# Antibody variants against YcgZ

The target is the regulatory protein YcgZ from Enterobacteriaceae.

Target sequence: MLFIQQSPRYFAKANLPTQQETLGEIVTEILKDGRNLSRKSLCAKLLCRLEHATGEEEQKHYNALIGLLFE

Starting antibody Fv, numbered sequentially along each chain: VH: QVQLQQSGPRLVRPSQTLSLTCAISGDSVDNLAVSWSWIRQSPSRGLEWLGRTRFGDDVKNDYAVSVKSRITVNPDTSRNQFTLQLNSVTPEDTALYYCARMSRVIVPGLIRAFAYWGQGTLVTVSS VL: QSALTQPASVSGSPGQSITISCTGTSSAGVDLNTANWYQQHPDKAPKVLLYEVSKRPSGVSSRFSGSKSGNTASLTISGLQAEDQADYHCSSRLSRITWVFGGGTKLTVL

Folding the sequences together gives this model.
Amino acid sequence: MLFIQQSPRYFAKANLPTQQETLGEIVTEILKDGRNLSRKSLCAKLLCRLEHATGEEEQKHYNALIGLLFE
Amino acid sequence: QVQLQQSGPRLVRPSQTLSLTCAISGDSVDNLAVSWSWIRQSPSRGLEWLGRTRFGDDVKNDYAVSVKSRITVNPDTSRNQFTLQLNSVTPEDTALYYCARMSRVIVPGLIRAFAYWGQGTLVTVSS
Amino acid sequence: QSALTQPASVSGSPGQSITISCTGTSSAGVDLNTANWYQQHPDKAPKVLLYEVSKRPSGVSSRFSGSKSGNTASLTISGLQAEDQADYHCSSRLSRITWVFGGGTKLTVL
């Protein structure tokens, strides 16, 4: 019998996701859009989120993730 | 070094389309970390940001409200350049036109300001 | 009319400090946390002096400083020198995706 693991649960105890959670969301969006998953498509999604971010901590979060892609 | 080299006609008749080209060296027009803008300058209006092109999943463009009905900015990845087209010009469009690059991110070596400018092209609109 | 207002001209003597203001004219449109300052000498493209209110790019003298209070960003030039005679422009985002410049300020060094 194959065991089926549930998707990660989200709960409302934190205002900002971890870097891994954000990258996971973006990978899911890219795959649902039918686009190739690549460094470029990840960066494009992060840049869009950065431009729409309204708070300083949210901007720092996205900018840090973009920085990892330029390392 | 990033360098922006402009070209295009310097005299345009009223009602025609103003077309300028900005050739890029030392960077790529499809660099996701930056945006490519056109800015003009006149004695009566000072500096005016006109619009930009930027890459994401697709090319995206943003335009100033004052010109958005008449302006198109297009990148050309094969020639590593971007263009301005401004339709239906009047003498009020006479200005010194610049292309410029701005960072979309804050990382070492990139700042969110217009740090690189073309040499400028004075375009006169008159009969 | 620009959404950012600058004085048309300012003047000072060598060694003095001067301040150039940049005031938003609409509370709904201008994000002065993104205020940038540019210096422009005759027949040259603008050069960035400050970005994000007060940050200096590499190679810009510490004589140039910036601040923001309420709906006004300010550029201060200390120890004024003859080569500071130029036009000065402020800019800011007018929404998350568009930009606006002030009308410019001509600085004369007497």

All structures and effects on binding described here are computed, not measured.

## 1. Heavy-chain L32K

Problem: L32 sits in CDR-H1, with unknown contacts because the starting design cannot be placed reliably on YcgZ. Which way does predicted affinity move with L32K?

Solution: Downward, so the start remains the working design. The variant also lacks a reliable pose, though the loss may mean that a charge suits this position less than a hydrophobic side chain.

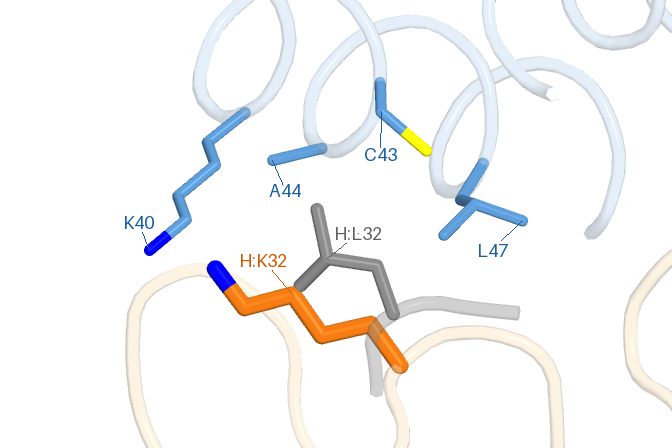
Heavy-chain L32K, with the old side chain in gray, the new one in orange, and target K40, C43, A44 and L47 in blue. In every panel, a dashed line is a polar contact in that particular model; only those that persist from model to model count as bonds in the text.

## 2. Heavy-chain L32W

Problem: The same leucine becomes a large aromatic residue. Is L32W predicted to strengthen or weaken binding?

Solution: Predicted to weaken it, and leucine stays. The pose is still uncertain. Since lysine and tryptophan both do worse, size may matter here as well as hydrophobicity.

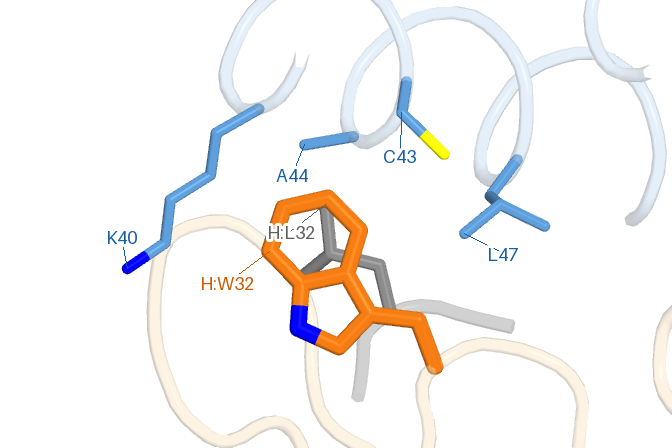
Heavy-chain L32W with target K40, C43, A44 and L47.

## 3. Heavy-chain R104I

Problem: R104, in CDR-H3, has no established partners. Is the predicted effect of R104I on affinity positive, negative or null?

Solution: Negative, so arginine is retained. Its charge or reach may be useful, but there are no dependable contacts to confirm this.

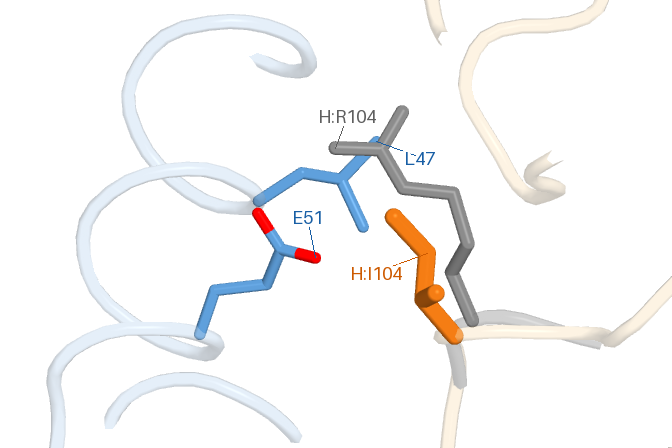
Heavy-chain R104I with target L47 and E51.

## 4. Heavy-chain R54Y

Problem: R54Y puts a neutral aromatic ring in place of a CDR-H2 arginine whose contacts are unresolved. How is its modelled effect on binding best characterised?

Solution: Neutral: predicted binding is about the same, and the swap is set aside. With neither design placed reliably, this says little about the position's needs.

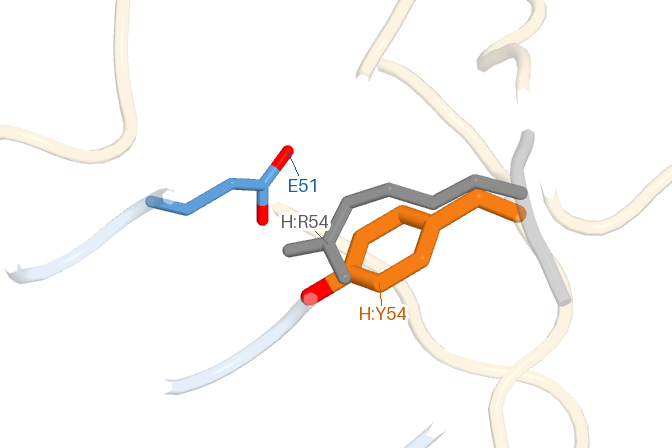
Heavy-chain R54Y with target E51.

## 5. Heavy-chain G56N

Problem: G56N adds a polar side chain to CDR-H2, where the glycine has no known partner. What does it do to computed affinity?

Solution: Nothing discernible, so glycine stays. The added amide does not settle the pose.

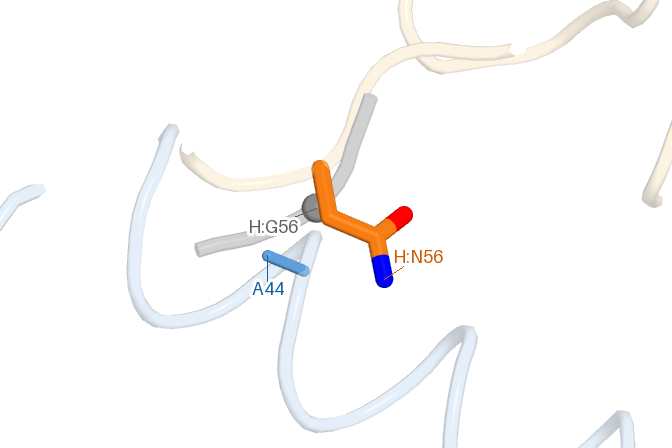
Heavy-chain G56N with target A44.

## 6. Heavy-chain V105I

Problem: V105 lies in CDR-H3, its contacts undetermined. In which direction does predicted affinity move with V105I?

Solution: Nowhere; it stays about level, and valine is kept. An extra carbon on this branched hydrophobic side chain leaves the placement unresolved.

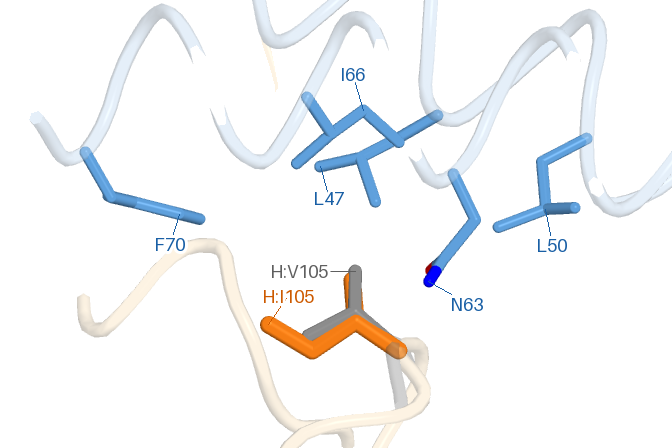
Heavy-chain V105I with target L47, L50, N63, I66 and F70.

## 7. Heavy-chain V107L

Problem: V107 is another CDR-H3 valine with undetermined contacts. Is V107L predicted to strengthen or weaken binding?

Solution: Predicted to strengthen it greatly, and this becomes the working design. The antibody now has a well-defined pose, with L107 resting against G67 and F70 on a target helix. Leucine reaches farther than valine, probably enough to cover the space over the glycine and meet the aromatic ring.

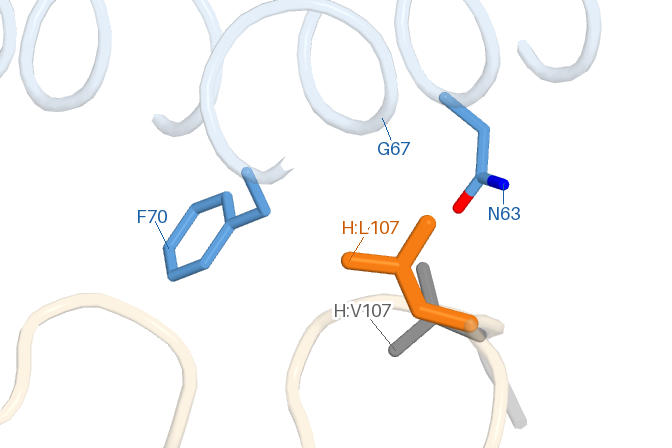
Heavy-chain V107L with target N63, G67 and F70.

## 8. Heavy-chain I106R

Problem: I106, in CDR-H3, hydrogen-bonds through its backbone to target N63. Is the predicted effect of I106R on affinity positive, negative or null?

Solution: Negative, and the swap is dropped. R106 keeps the backbone bond, lies against target N63 and forms a salt bridge with target E56. Heavy-chain R112 also gains a hydrogen bond to target Q59, as does light-chain R96 to the backbone of target E51. These gains do not explain the loss; confining a long, charged side chain may cost more than they return.

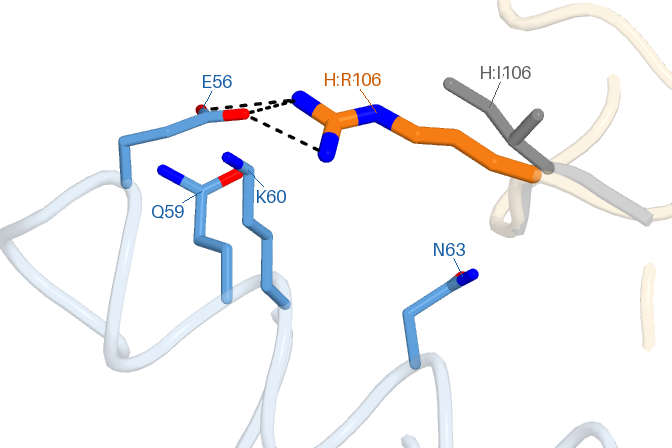
Heavy-chain I106R with target E56, Q59, K60 and N63.

## 9. Heavy-chain I106Q

Problem: The same isoleucine, its backbone bonded to target N63, becomes a polar, uncharged glutamine. How is the modelled effect of I106Q best characterised?

Solution: Neutral: predicted binding is essentially unaltered, and the working design stands. The backbone bond persists, and light-chain R96 settles against target H52. Isoleucine's hydrophobic side chain appears dispensable.

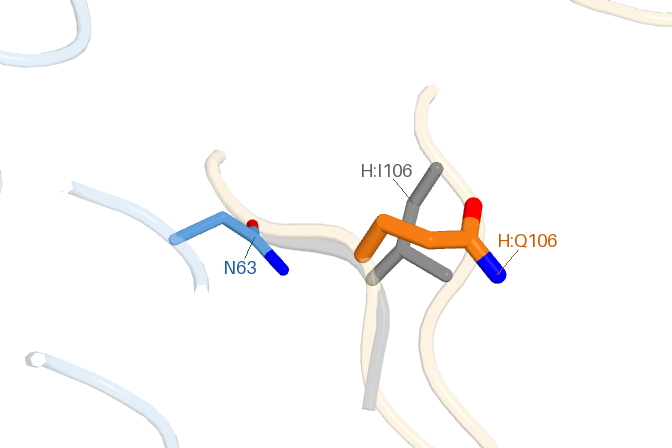
Heavy-chain I106Q with target N63.

## 10. Light-chain I97R

Problem: I97, in CDR-L3, rests against target E51. What does I97R do to computed affinity?

Solution: It has no discernible effect, so isoleucine stays. R97 also rests against target E51, without forming a salt bridge, which may be why its charge adds nothing. Heavy-chain R112 gains a hydrogen bond to target Q59, and light-chain R96 meets target H52 and bonds to its backbone, with no net benefit.

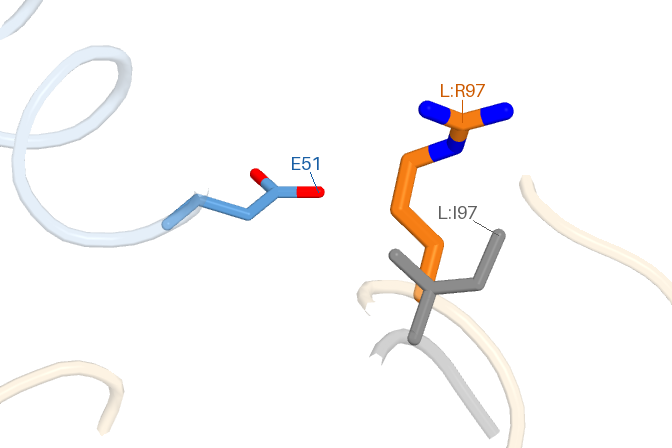
Light-chain I97R with target E51.

## 11. Light-chain R96F

Problem: R96, in CDR-L3, only grazes target E51. Which way does predicted affinity move with R96F?

Solution: It stays put, and the swap is not kept. The ring lies against target H52 and T54, suggesting that covering this polar patch earns little.

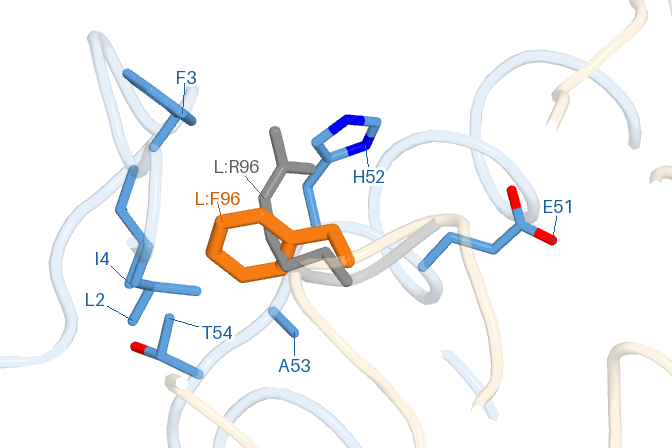
Light-chain R96F, with the old binder laid onto the new pose and target residues including E51, H52, A53 and T54.

## 12. Heavy-chain R112G

Problem: R112, in CDR-H3, makes light contact with target L50 and Q59. Is R112G predicted to strengthen or weaken binding?

Solution: Predicted to weaken it sharply, so arginine remains. Glycine holds no lasting contact with the target. A new salt bridge from heavy-chain D57 to target K45 does not compensate, nor does light-chain R96 meeting target H52. The arginine's faint contacts hardly explain so large a loss; it may also support a loop shape that flexible glycine cannot hold.

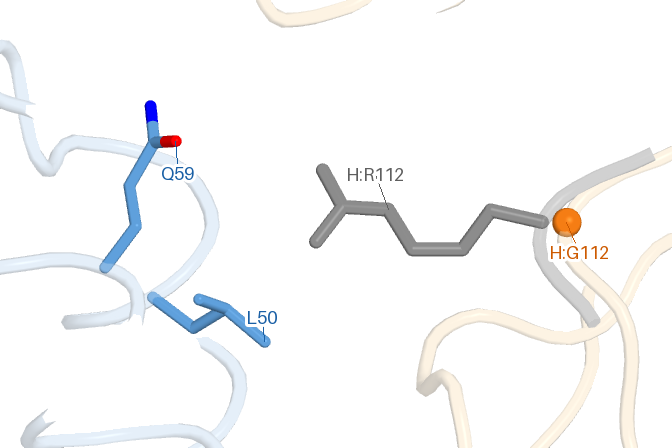
Heavy-chain R112G with target L50 and Q59.

## 13. Heavy-chain I106S

Problem: I106, still bonded through its backbone to target N63, becomes a small, polar serine. Is the predicted effect of I106S on affinity positive, negative or null?

Solution: Positive, and I106S joins V107L in the working design. The backbone bond remains. Heavy-chain V105 now packs against target L47, while heavy-chain R112 and light-chain D31 hydrogen-bond to target Q59. Given that glutamine is neutral and arginine harmful, serine's small size probably helps, letting its neighbours sit closer to the target.

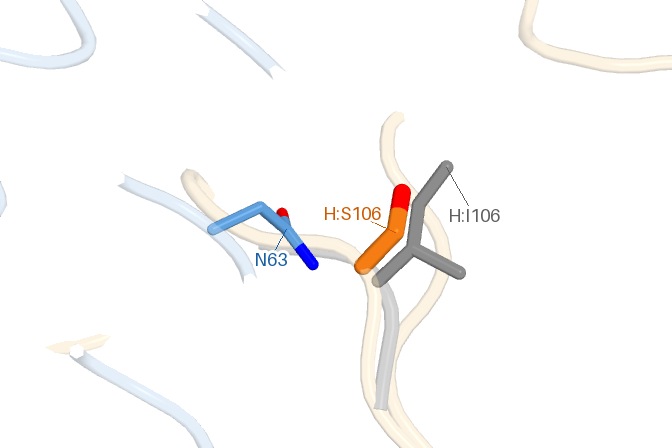
Heavy-chain I106S with target N63.

## 14. Heavy-chain R54K

Problem: In the working design, R54 of CDR-H2 forms a salt bridge with target E51. How is the modelled effect of R54K best characterised?

Solution: Neutral: predicted binding is much the same, and arginine is kept. Lysine preserves the salt bridge, so either positive residue seems to serve. Heavy-chain V105 leaves target L47, and light-chain D31 and R93 lose their respective hydrogen bonds to target Q59 and the target A53 backbone, at no evident cost.

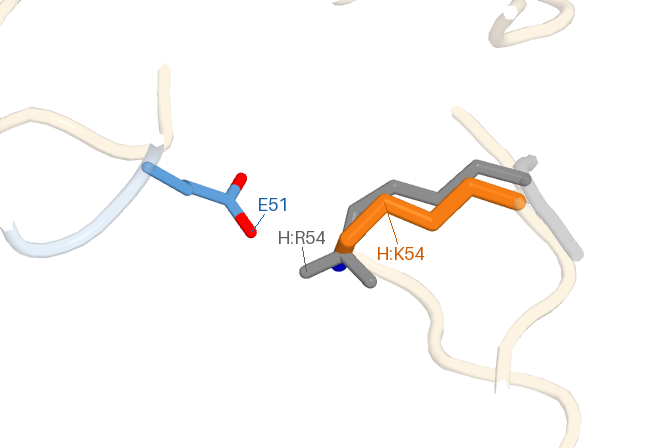
Heavy-chain R54K with target E51.

## 15. Light-chain R96N

Problem: R96 of CDR-L3 now lies against target H52 and T54. What does R96N do to computed affinity?

Solution: Computed affinity increases, and the swap enters the working design. Asparagine makes no persistent target contact, and heavy-chain R104 loses its salt bridge with target E51, so the contacts do not account for the gain. Since phenylalanine is no better than arginine, shedding bulk may matter more than shedding charge.

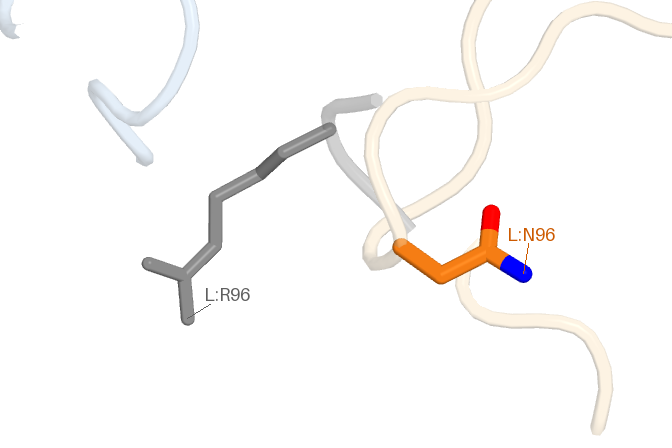
Light-chain R96N, with the old binder laid onto the new pose and no target residue near enough to draw.

## 16. Heavy-chain R112W

Problem: R112 of CDR-H3 now hydrogen-bonds to target Q59. In which direction does predicted affinity move with R112W?

Solution: Steeply downward, so arginine stays. Tryptophan loses that bond and merely brushes target L50, while heavy-chain V105 loses its packing against target L47 and N63. With glycine also doing badly, the position appears to need arginine's slender reach and charged, hydrogen-bonding tip.

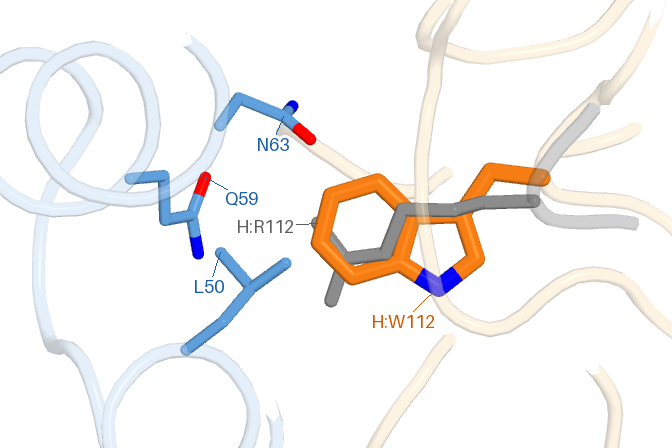
Heavy-chain R112W with target L50, Q59 and N63.

## What does YcgZ want from a binder?

The best design combines heavy-chain I106S and V107L with light-chain R96N. Its interface is modelled with confidence, and it is predicted to bind far better than the start.

Final sequence: VH: QVQLQQSGPRLVRPSQTLSLTCAISGDSVDNLAVSWSWIRQSPSRGLEWLGRTRFGDDVKNDYAVSVKSRITVNPDTSRNQFTLQLNSVTPEDTALYYCARMSRVSLPGLIRAFAYWGQGTLVTVSS VL: QSALTQPASVSGSPGQSITISCTGTSSAGVDLNTANWYQQHPDKAPKVLLYEVSKRPSGVSSRFSGSKSGNTASLTISGLQAEDQADYHCSSRLSNITWVFGGGTKLTVL

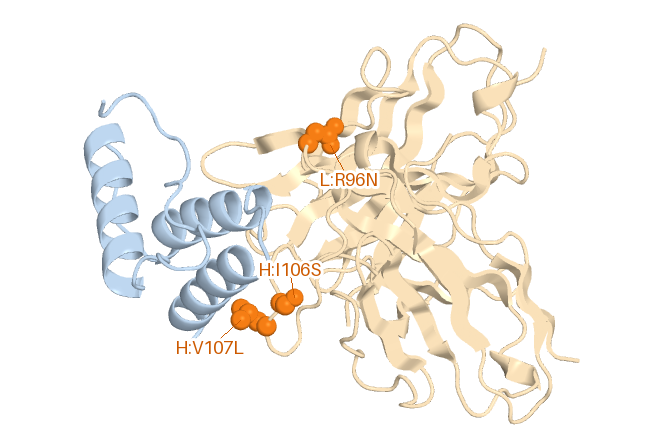
The final complex, with the target in pale blue, the binder in pale orange and the side chains that differ from the start as orange spheres.

The predictions favour hydrophobic CDR-H3 side chains laid against the target's helices. Heavy-chain L107 covers target G67 and F70 and does far better than valine, while heavy-chain V105 meets target L47, L50, N63 and I66. Between them, heavy-chain position 106 bonds to target N63 through its backbone and does best with a small serine. Heavy-chain R112, which joins light-chain D31 in bonding to target Q59, tolerates neither replacement tried.

Around this core, the model pairs opposite charges: heavy-chain R52 and R54 with target E51, and heavy-chain D57 with target R35 and K45. Lysine also serves at heavy-chain position 54. Heavy-chain L32 rests on target K40 and L47, and heavy-chain R104 on target L47. Both seem worth keeping, although their swaps are judged without a reliable pose. In the light chain, R93 bonds to the backbone of target E51 and A53, I97 lies against target E51 and H52, and position 96 does best as a short, neutral asparagine.

The predictions argue against lysine or tryptophan at heavy-chain position 32, isoleucine at 104, arginine at 106, and glycine or tryptophan at 112. They also caution against choosing a residue just for its added contacts, since at heavy-chain 106 and light-chain 96 the smallest side chain tried is the one favoured.